# A helical minibinder against an actinomycete glyoxalase

The target is a glyoxalase from Actinomycetes: MSILPGPIRQIGYIVSDLDAALAPWIDLGVGPFFVMRGIPIRASYRGKPCEVTISMALANSGEMQIELIQQEDDTPSIYTEFMAADGPGYHQLAYWTEDFDTTMAAVREAGWDVVWLGDEDVGTRFAYVEPPNAPATVIEIMENNEITSGMGKFVRDAAVDWDGQDPIRVLGG

The starting binder has 83 residues: SREEEEKLRVLGFFEDEERMLGALLRETIARGELDASKREMFGDLLTGYAKAVARRRDDESPAVRAKARRIHGKLQELIALLD

Co-folded model of the target and the binder:
């Protein structure tokens, strides 16, 4: 039984300027992007408490979700660690699990490092983990609940037969 | 306090989401476009946000309680539109 509850649902990128990072994807025909700013994240970062504020943008390319993440503050985190080591770019492959506790128990039993464990402040749980020889900087385990499922449908459905208009849609306000 | 301010900021995120979803849902209804698929999508999102906000309705801070109860009430009104 695979630990990772396939399929891969999302490819994630850490970026230094979210607005600038959108243009290459839109030029390739990926969109529309939904932008959320000021997202409060509390997490365990390599075993220590960490609080950051991020902005993110989501769009679907078919069944694959593209996520761009910009940390808004200077707090040392898994995001600043990546930026310091590699600069902006491809960071994570994400899997959505129907049972977060069971998936995380299997991850820990396999001895994978859990390098970031987010809390439920914004309604979903997620973790970044480091299996040996991973094909990405981290693997993300995301809890698939009503928010994840509903947002996933919202973003994916907007991409179906998208005509290129209104490519950047800010959520909230 | 800092903890209270952070809780209010998290509720601010949910309030922004409620306003956006509310506008989209009402527009969808007005255009006669609320089919079964859209009902499921709005239902999932609104229910998920309502559950997340509900955890804060009994917070020790009166300001957090009041804001959570207000946002939760608005989310329930939107859910009722799906009937």
């Amino acid at each position: 039984m695979s630990i990772l509850p396939g399929p891969i649902r999302q490819i994630g990128y850490i970026v230094s300027d979210l607005d600038a990072a959108l243009a290459p994807w839109i030029d390739l025909g990926v969109g529309p992007f939904f932008v959320m700013r000021g997202i409060p994240i509390r997490a365990s970062y390599r075993g220590k408490p960490c609080e950051v504020t991020i902005s993110m943008a989501l769009a679907n390319s078919g069944e694959m979700q593209i996520e761009l993440i910009q940390q808004e503050d200077d707090t040392p985190s898994i995001y600043t660690e990546f930026m310091a080591a590699d600069g902006p770019g491809y960071h994570q492959l994400a899997y959505w699990t129907e049972d977060f506790d069971t998936t995380m128990a299997a991850v820990r039993e396999a001895g994978w490092d859990v390098v970031w464990l987010g809390d439920e402040d914004v309604g979903t749980r997620f973790a970044y983990v480091e299996p040996p020889n991973a094909p990405a900087t981290v693997i993300e385990i995301m809890e698939n609940n009503e928010i994840t499922s509903g947002m996933g449908k919202f973003v994916r459905d907007a991409a179906v037969d998208w005509d290129g208009q209104d490519p950047i849609r800010v959520l909230g306000g | 306090s800092r903890e209270e301010e952070e809780k209010l900021r998290v509720l601010g995120f949910f309030e922004d989401e409620e306003r956006m979803l509310g506008a989209l849902l009402r527009e969808t209804i007005a255009r006669g476009e609320l089919d079964a698929s859209k009902r499921e999508m709005f239902g999932d999102l609104l229910t998920g946000y309502a559950k997340a906000v509900a955890r804060r309705r009994d917070d020790e801070s009166p300001a957090v309680r009041a804001k959570a109860r207000r946002i939760h009430g608005k989310l329930q009104e939107l859910i009722a539109l799906l009937d």

The site spans three kinds of target surface. Strands present Pro40, Arg42, Glu51 and Thr53, loops supply Glu120 to Val122 and Leu171, and a helix carries the stretch from Glu146 to Phe154. The binder's first helix lies mainly against the strands and loops, while its second meets the target helix and reaches the Asp121 loop.

All structures and effects on binding described here are computed rather than measured. Each variant carries one substitution and is compared with the parent sequence, meaning the best design up to that point.

## The loop around target Asp121 and Val122

The first substitution is Phe14 to Leu, in the binder's first helix, where the aromatic ring rests against target Val122. With this change, predicted affinity rises sharply, and the variant becomes the parent sequence. Leu14 still touches Val122, while binder Asp16 loses its contact with target Gly172. A smaller aliphatic side chain may fit more easily beside the valine, but the contacts alone do not explain so large a gain.

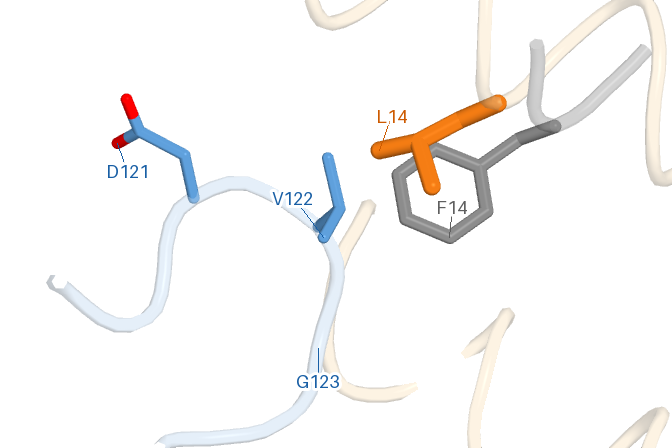
Phe14 to Leu beside target Asp121, Val122 and Gly123, with the old side chain in gray, the new one in orange and target residues in blue. Each close-up shows one of several predicted models, with close polar atoms joined by dashes; some don't hold up in repeat predictions, and the text doesn't count them.

Arg56 to Met alters a residue of the binder's second helix that forms a salt bridge with target Asp121. The variant is predicted to bind far worse and is dropped. No reliable bound arrangement emerges for it. Methionine keeps a long, flexible chain but has no charge, which suggests that the ion pair helps hold this helix against the loop.

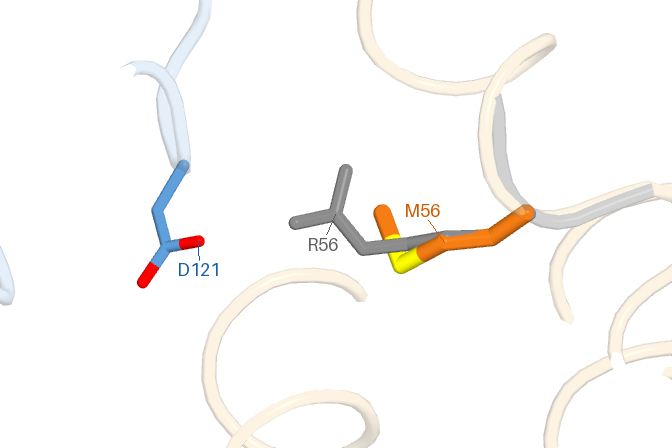
Arg56 to Met near target Asp121, with the variant superimposed on the parent's pose.

## The strands around target Pro40

Binder Glu6 lies against target Arg42, close to the like charges of target Glu51 and Asp121. What Glu6 to Lys produces is weaker predicted binding, so the parent sequence stays. Lys6 touches Glu51 and forms a salt bridge with it, but brings its positive charge near Arg42. On a patch bearing both signs, reversing the charge probably trades one repulsion for another.

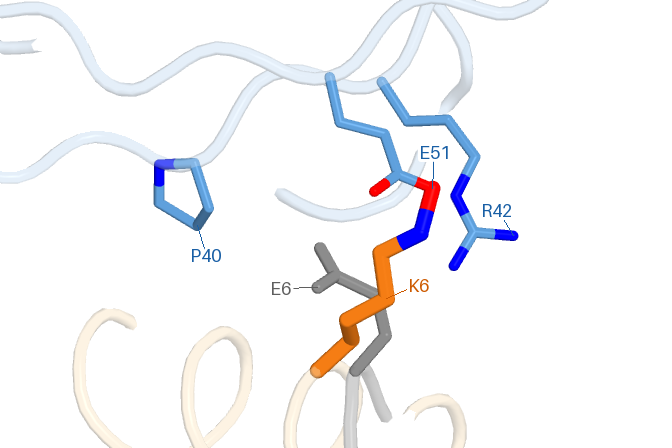
Glu6 to Lys among target Pro40, Arg42 and Glu51.

One turn along the binder helix, Arg9 to Met replaces a side chain that leans on target Pro40 and hydrogen-bonds to target Thr53. This variant performs far worse than the parent sequence in the prediction and is set aside. Its position on the target is uncertain. Methionine could plausibly cover a proline, so the missing charged, hydrogen-bonding tip is the likelier cause.

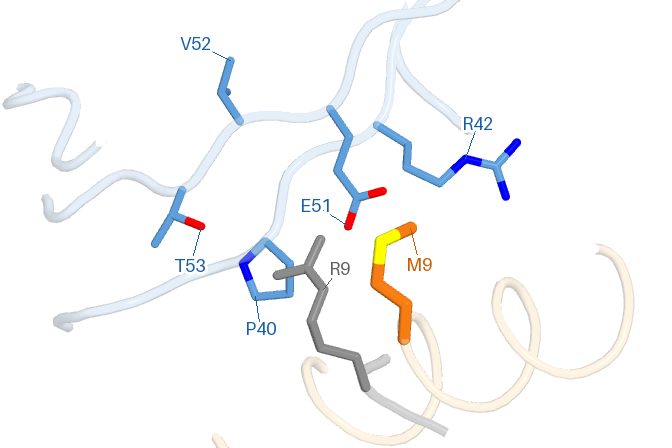
Arg9 to Met with target Pro40, Arg42, Glu51 and Thr53.

## The helix face at target Ile147

Gly48 to Arg puts a long, charged side chain where the binder's second helix only grazes target Glu146 and Ile147. Computed affinity falls steeply, and glycine is retained. The variant cannot be placed with confidence. Although arginine might have paired with Glu146, the helices may approach too closely here to admit it.

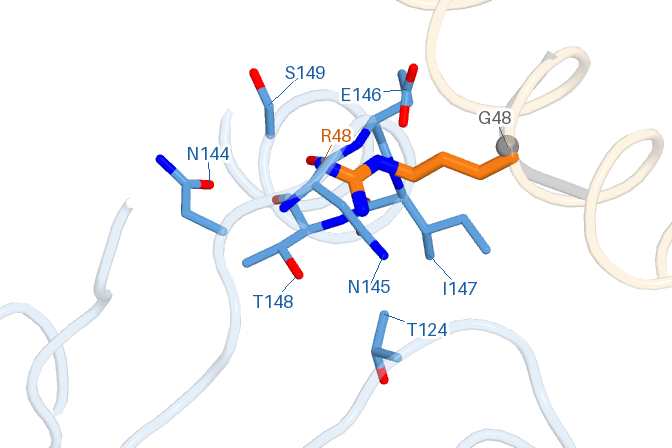
Gly48 to Arg, overlaid on the parent's pose, with target Thr124 and Asn144 to Ser149.

Leu45 to His changes a binder residue nestled among target Ile147, Gly150 and Met151. The variant is expected to bind far worse and is discarded. No dependable model of the complex results. A glycine in a helix leaves a shallow hollow, here flanked by nonpolar side chains, and burying a polar imidazole there probably costs hydrogen bonds to water that the target cannot replace.

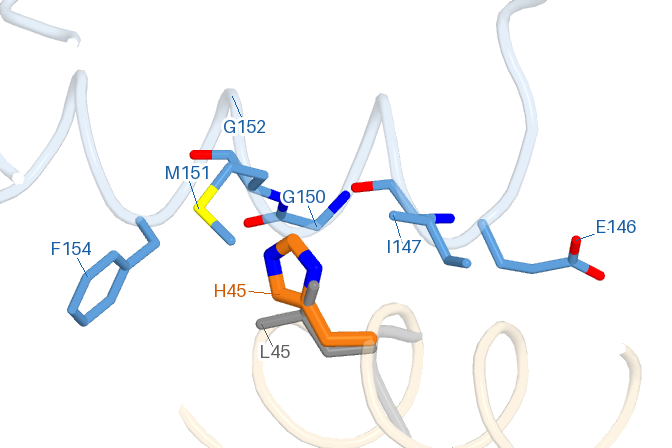
Leu45 to His, overlaid on the parent's pose, with target Ile147, Gly150, Met151 and their neighbors.

## The patch between target Arg42 and Glu51

Glu6 to Phe removes the binder carboxylate that sits against target Arg42 and near Glu51 and Asp121. The result is much tighter predicted binding, and Phe6 joins Leu14 in the parent sequence. The ring contacts target Pro40, Arg42, Glu51 and Asp121. Binder Arg9 gains a salt bridge to Glu51 as binder Arg2 loses one, and binder Met20 parts from target Gly172. A broad, neutral ring can presumably cover the proline and the carbon stems of the charged residues without repelling either sign.

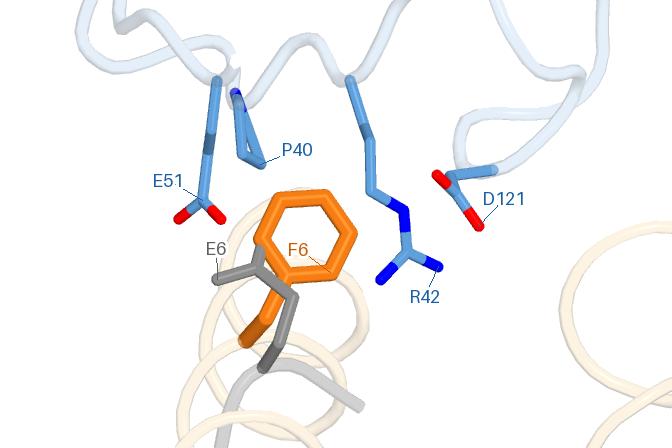
Glu6 to Phe among target Pro40, Arg42, Glu51 and Asp121.

Phe6 to Ile exchanges that ring, which spans the patch from Pro40 to Asp121, for a shorter, branched side chain. The modelled variant performs worse than the parent sequence, which keeps Phe6. Ile6 touches Arg42 and Glu51 but no longer Pro40 or Asp121, and the Glu51 salt bridge reverts from binder Arg9 to Arg2. Binder Arg56 loses a hydrogen bond to the Asp121 backbone and comes near the like charge of Arg42, although binder Arg55 gains one to the backbone of target Glu120. Hydrophobicity alone seems unable to replace the ring's reach.

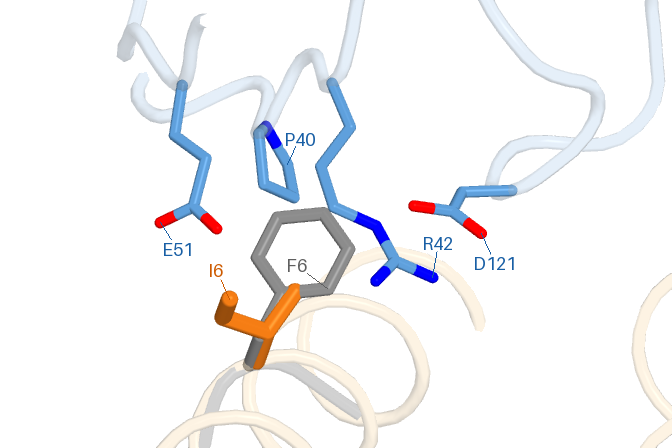
Phe6 to Ile with target Pro40, Arg42, Glu51 and Asp121.

## The helix edge from target Glu146 to Lys153

Asp44 to Leu modifies the binder's second helix where it touches target Glu146. Predicted affinity rises, and the substitution is carried forward. Leu44 keeps the Glu146 contact and extends to target Ser149 and Gly150. The likely benefit is closer packing over these small residues, perhaps aided by removing an acid from beside a glutamate.

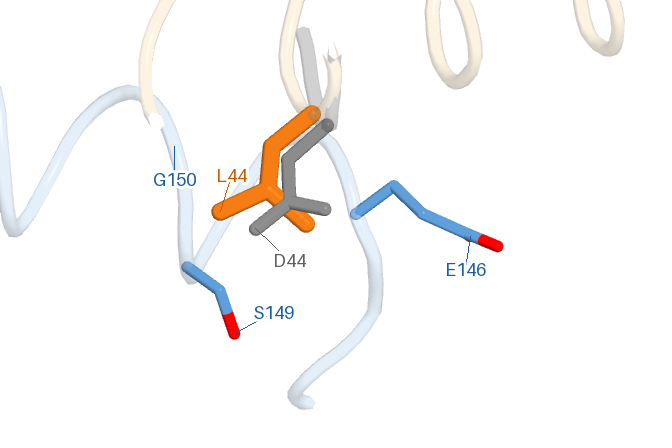
Asp44 to Leu beside target Glu146, Ser149 and Gly150.

Glu40 to Asp shortens a binder side chain that rests on target Lys153. The variant shows neither gain nor loss in computed binding, and Glu40 stays. Asp40 only brushes the lysine, suggesting that close packing here matters little, at least while the negative charge remains.

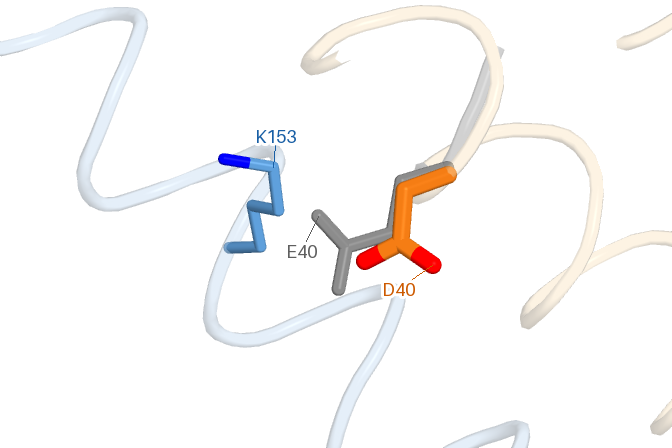
Glu40 to Asp next to target Lys153.

## Around target Glu120 and Phe154, and the binder's third helix

Binder Arg55 lies against target Glu120 and forms a salt bridge with it. Arg55 to Ser leaves predicted binding essentially unaltered, and the parent sequence stands. Ser55 makes no persistent contact with the target. The lost ion pair may be exposed enough that water compensates for it.

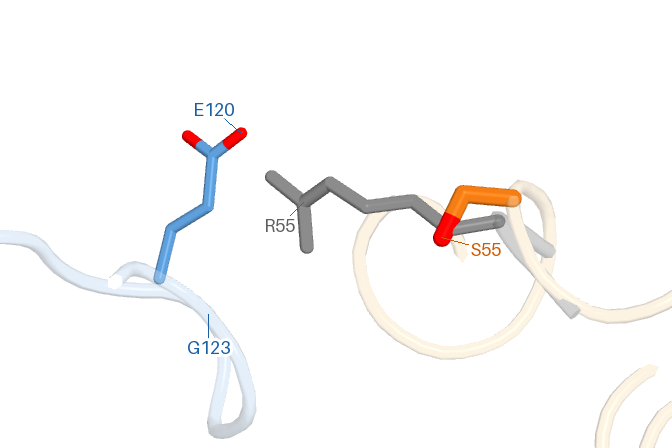
Arg55 to Ser near target Glu120 and Gly123.

Lys74 to Arg falls in the binder's third helix, at a residue with no lasting target contact. The variant performs on par with the parent sequence in the model and is not adopted. Arg74 likewise fails to engage the target, so the exchange of one positive residue for another probably leaves the interface undisturbed.

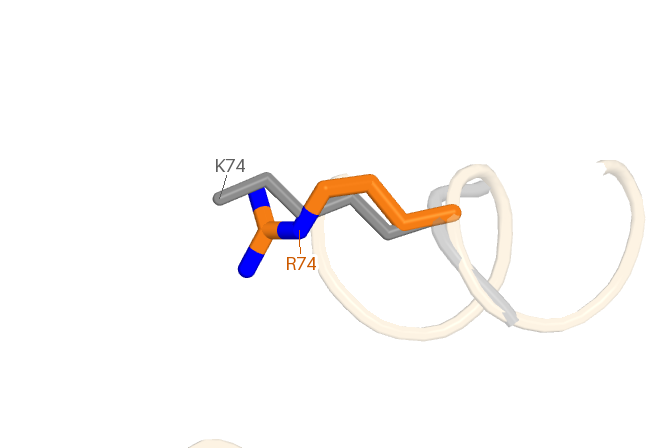
Lys74 to Arg, with no target residue near enough to be drawn.

Leu24 to Met alters the binder's first helix where it meets target Phe154. Predicted affinity holds steady, and Leu24 remains. Met24 also lies on the ring, while binder Phe13 loses its contact with target Met36. Either nonpolar side chain appears adequate to cover Phe154.

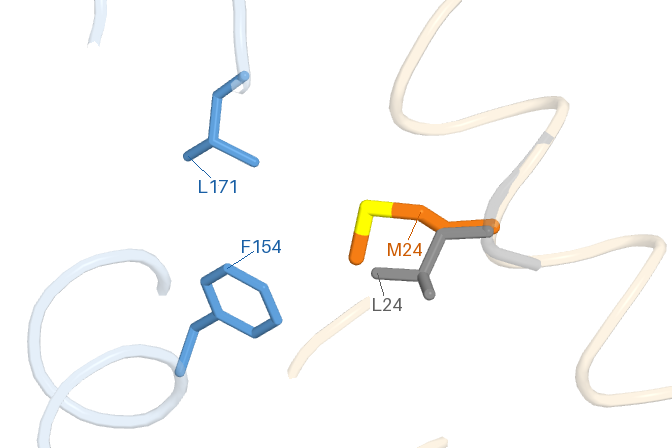
Leu24 to Met with target Phe154 and Leu171.

## The surface around target Gly150

Leu45 to His is now made in the parent sequence carrying Phe6 and Leu44, where Leu45 still contacts target Ile147, Gly150 and Met151. The variant is again predicted to bind far worse and is dropped. Once more it has no well-defined placement. The same result in two backgrounds strengthens the inference that this hollow is poorly suited to a polar ring.

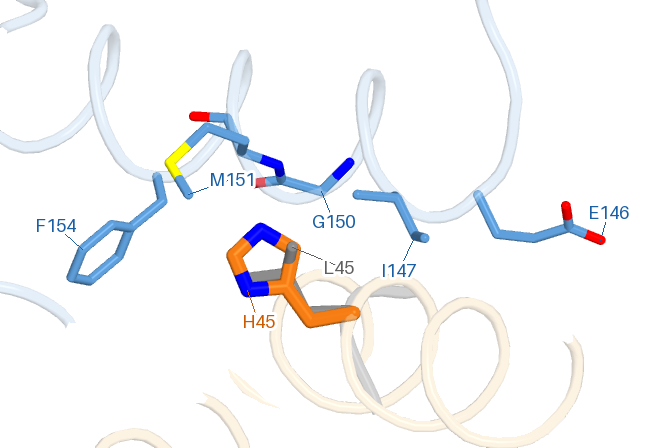
Leu45 to His with target Glu146, Ile147, Gly150, Met151 and Phe154.

Binder Leu44 covers target Glu146, Ser149 and Gly150. What Leu44 to Tyr produces is weaker modelled binding, so leucine is kept. Tyr44 retains only the Glu146 contact, as aspartate did. Its long, rigid ring probably cannot settle over the two small residues that leucine reaches.

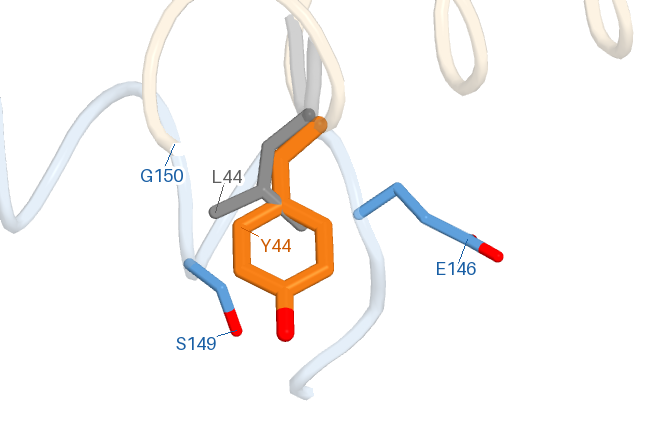
Leu44 to Tyr beside target Glu146, Ser149 and Gly150.

Tyr49 to Met removes a ring of the binder's second helix that presses on target Ile147. The variant is predicted to perform worse than the parent sequence and is not retained. Met49 scarcely reaches Ile147. Binder Leu45 also loses Ile147 and binder Leu14 loses target Val122, although binder Glu17 gains a contact with target Leu171. The tyrosine may therefore brace the neighboring nonpolar contacts as well as making its own.

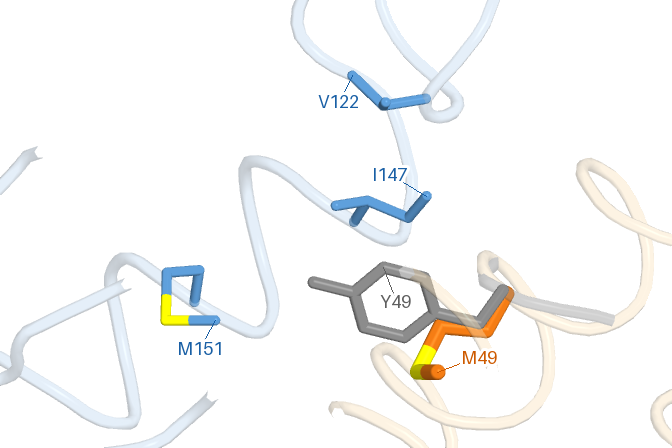
Tyr49 to Met with target Val122, Ile147 and Met151.

## The interface as a whole

The best design combines Phe14 to Leu, Glu6 to Phe and Asp44 to Leu. It is predicted to bind far better than the start, and its interface is modelled with confidence.

Its sequence is: SREEEFKLRVLGFLEDEERMLGALLRETIARGELDASKREMFGLLLTGYAKAVARRRDDESPAVRAKARRIHGKLQELIALLD

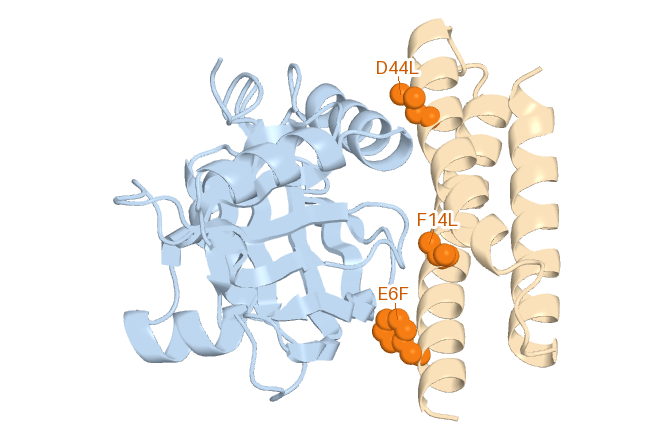
The final complex, with the target in pale blue, the binder in pale orange and side chains that differ from the start as orange spheres.

On the binder's first helix, the predictions favor a neutral aromatic ring at position 6, over target Pro40 and its charged neighbors, and leucine rather than phenylalanine at 14, beside target Val122. On the second, they favor leucines at 44 and 45 around target Gly150, with glycine at 48 and tyrosine at 49 by target Ile147. Two binder arginines appear to anchor this packing: Arg9 at target Glu51 and Thr53, and Arg56 at target Asp121. Binder positions 24, 40, 55 and 74 tolerate the one alternative tried at each.

The predictions weigh against replacing either anchoring arginine with a nonpolar chain, placing a charge or a short, branched residue at 6, or removing the ring at 49. Along the target helix they favor a close, mainly nonpolar fit, avoiding an acid or a large ring at 44, a polar ring at 45 and a bulky, charged side chain at 48.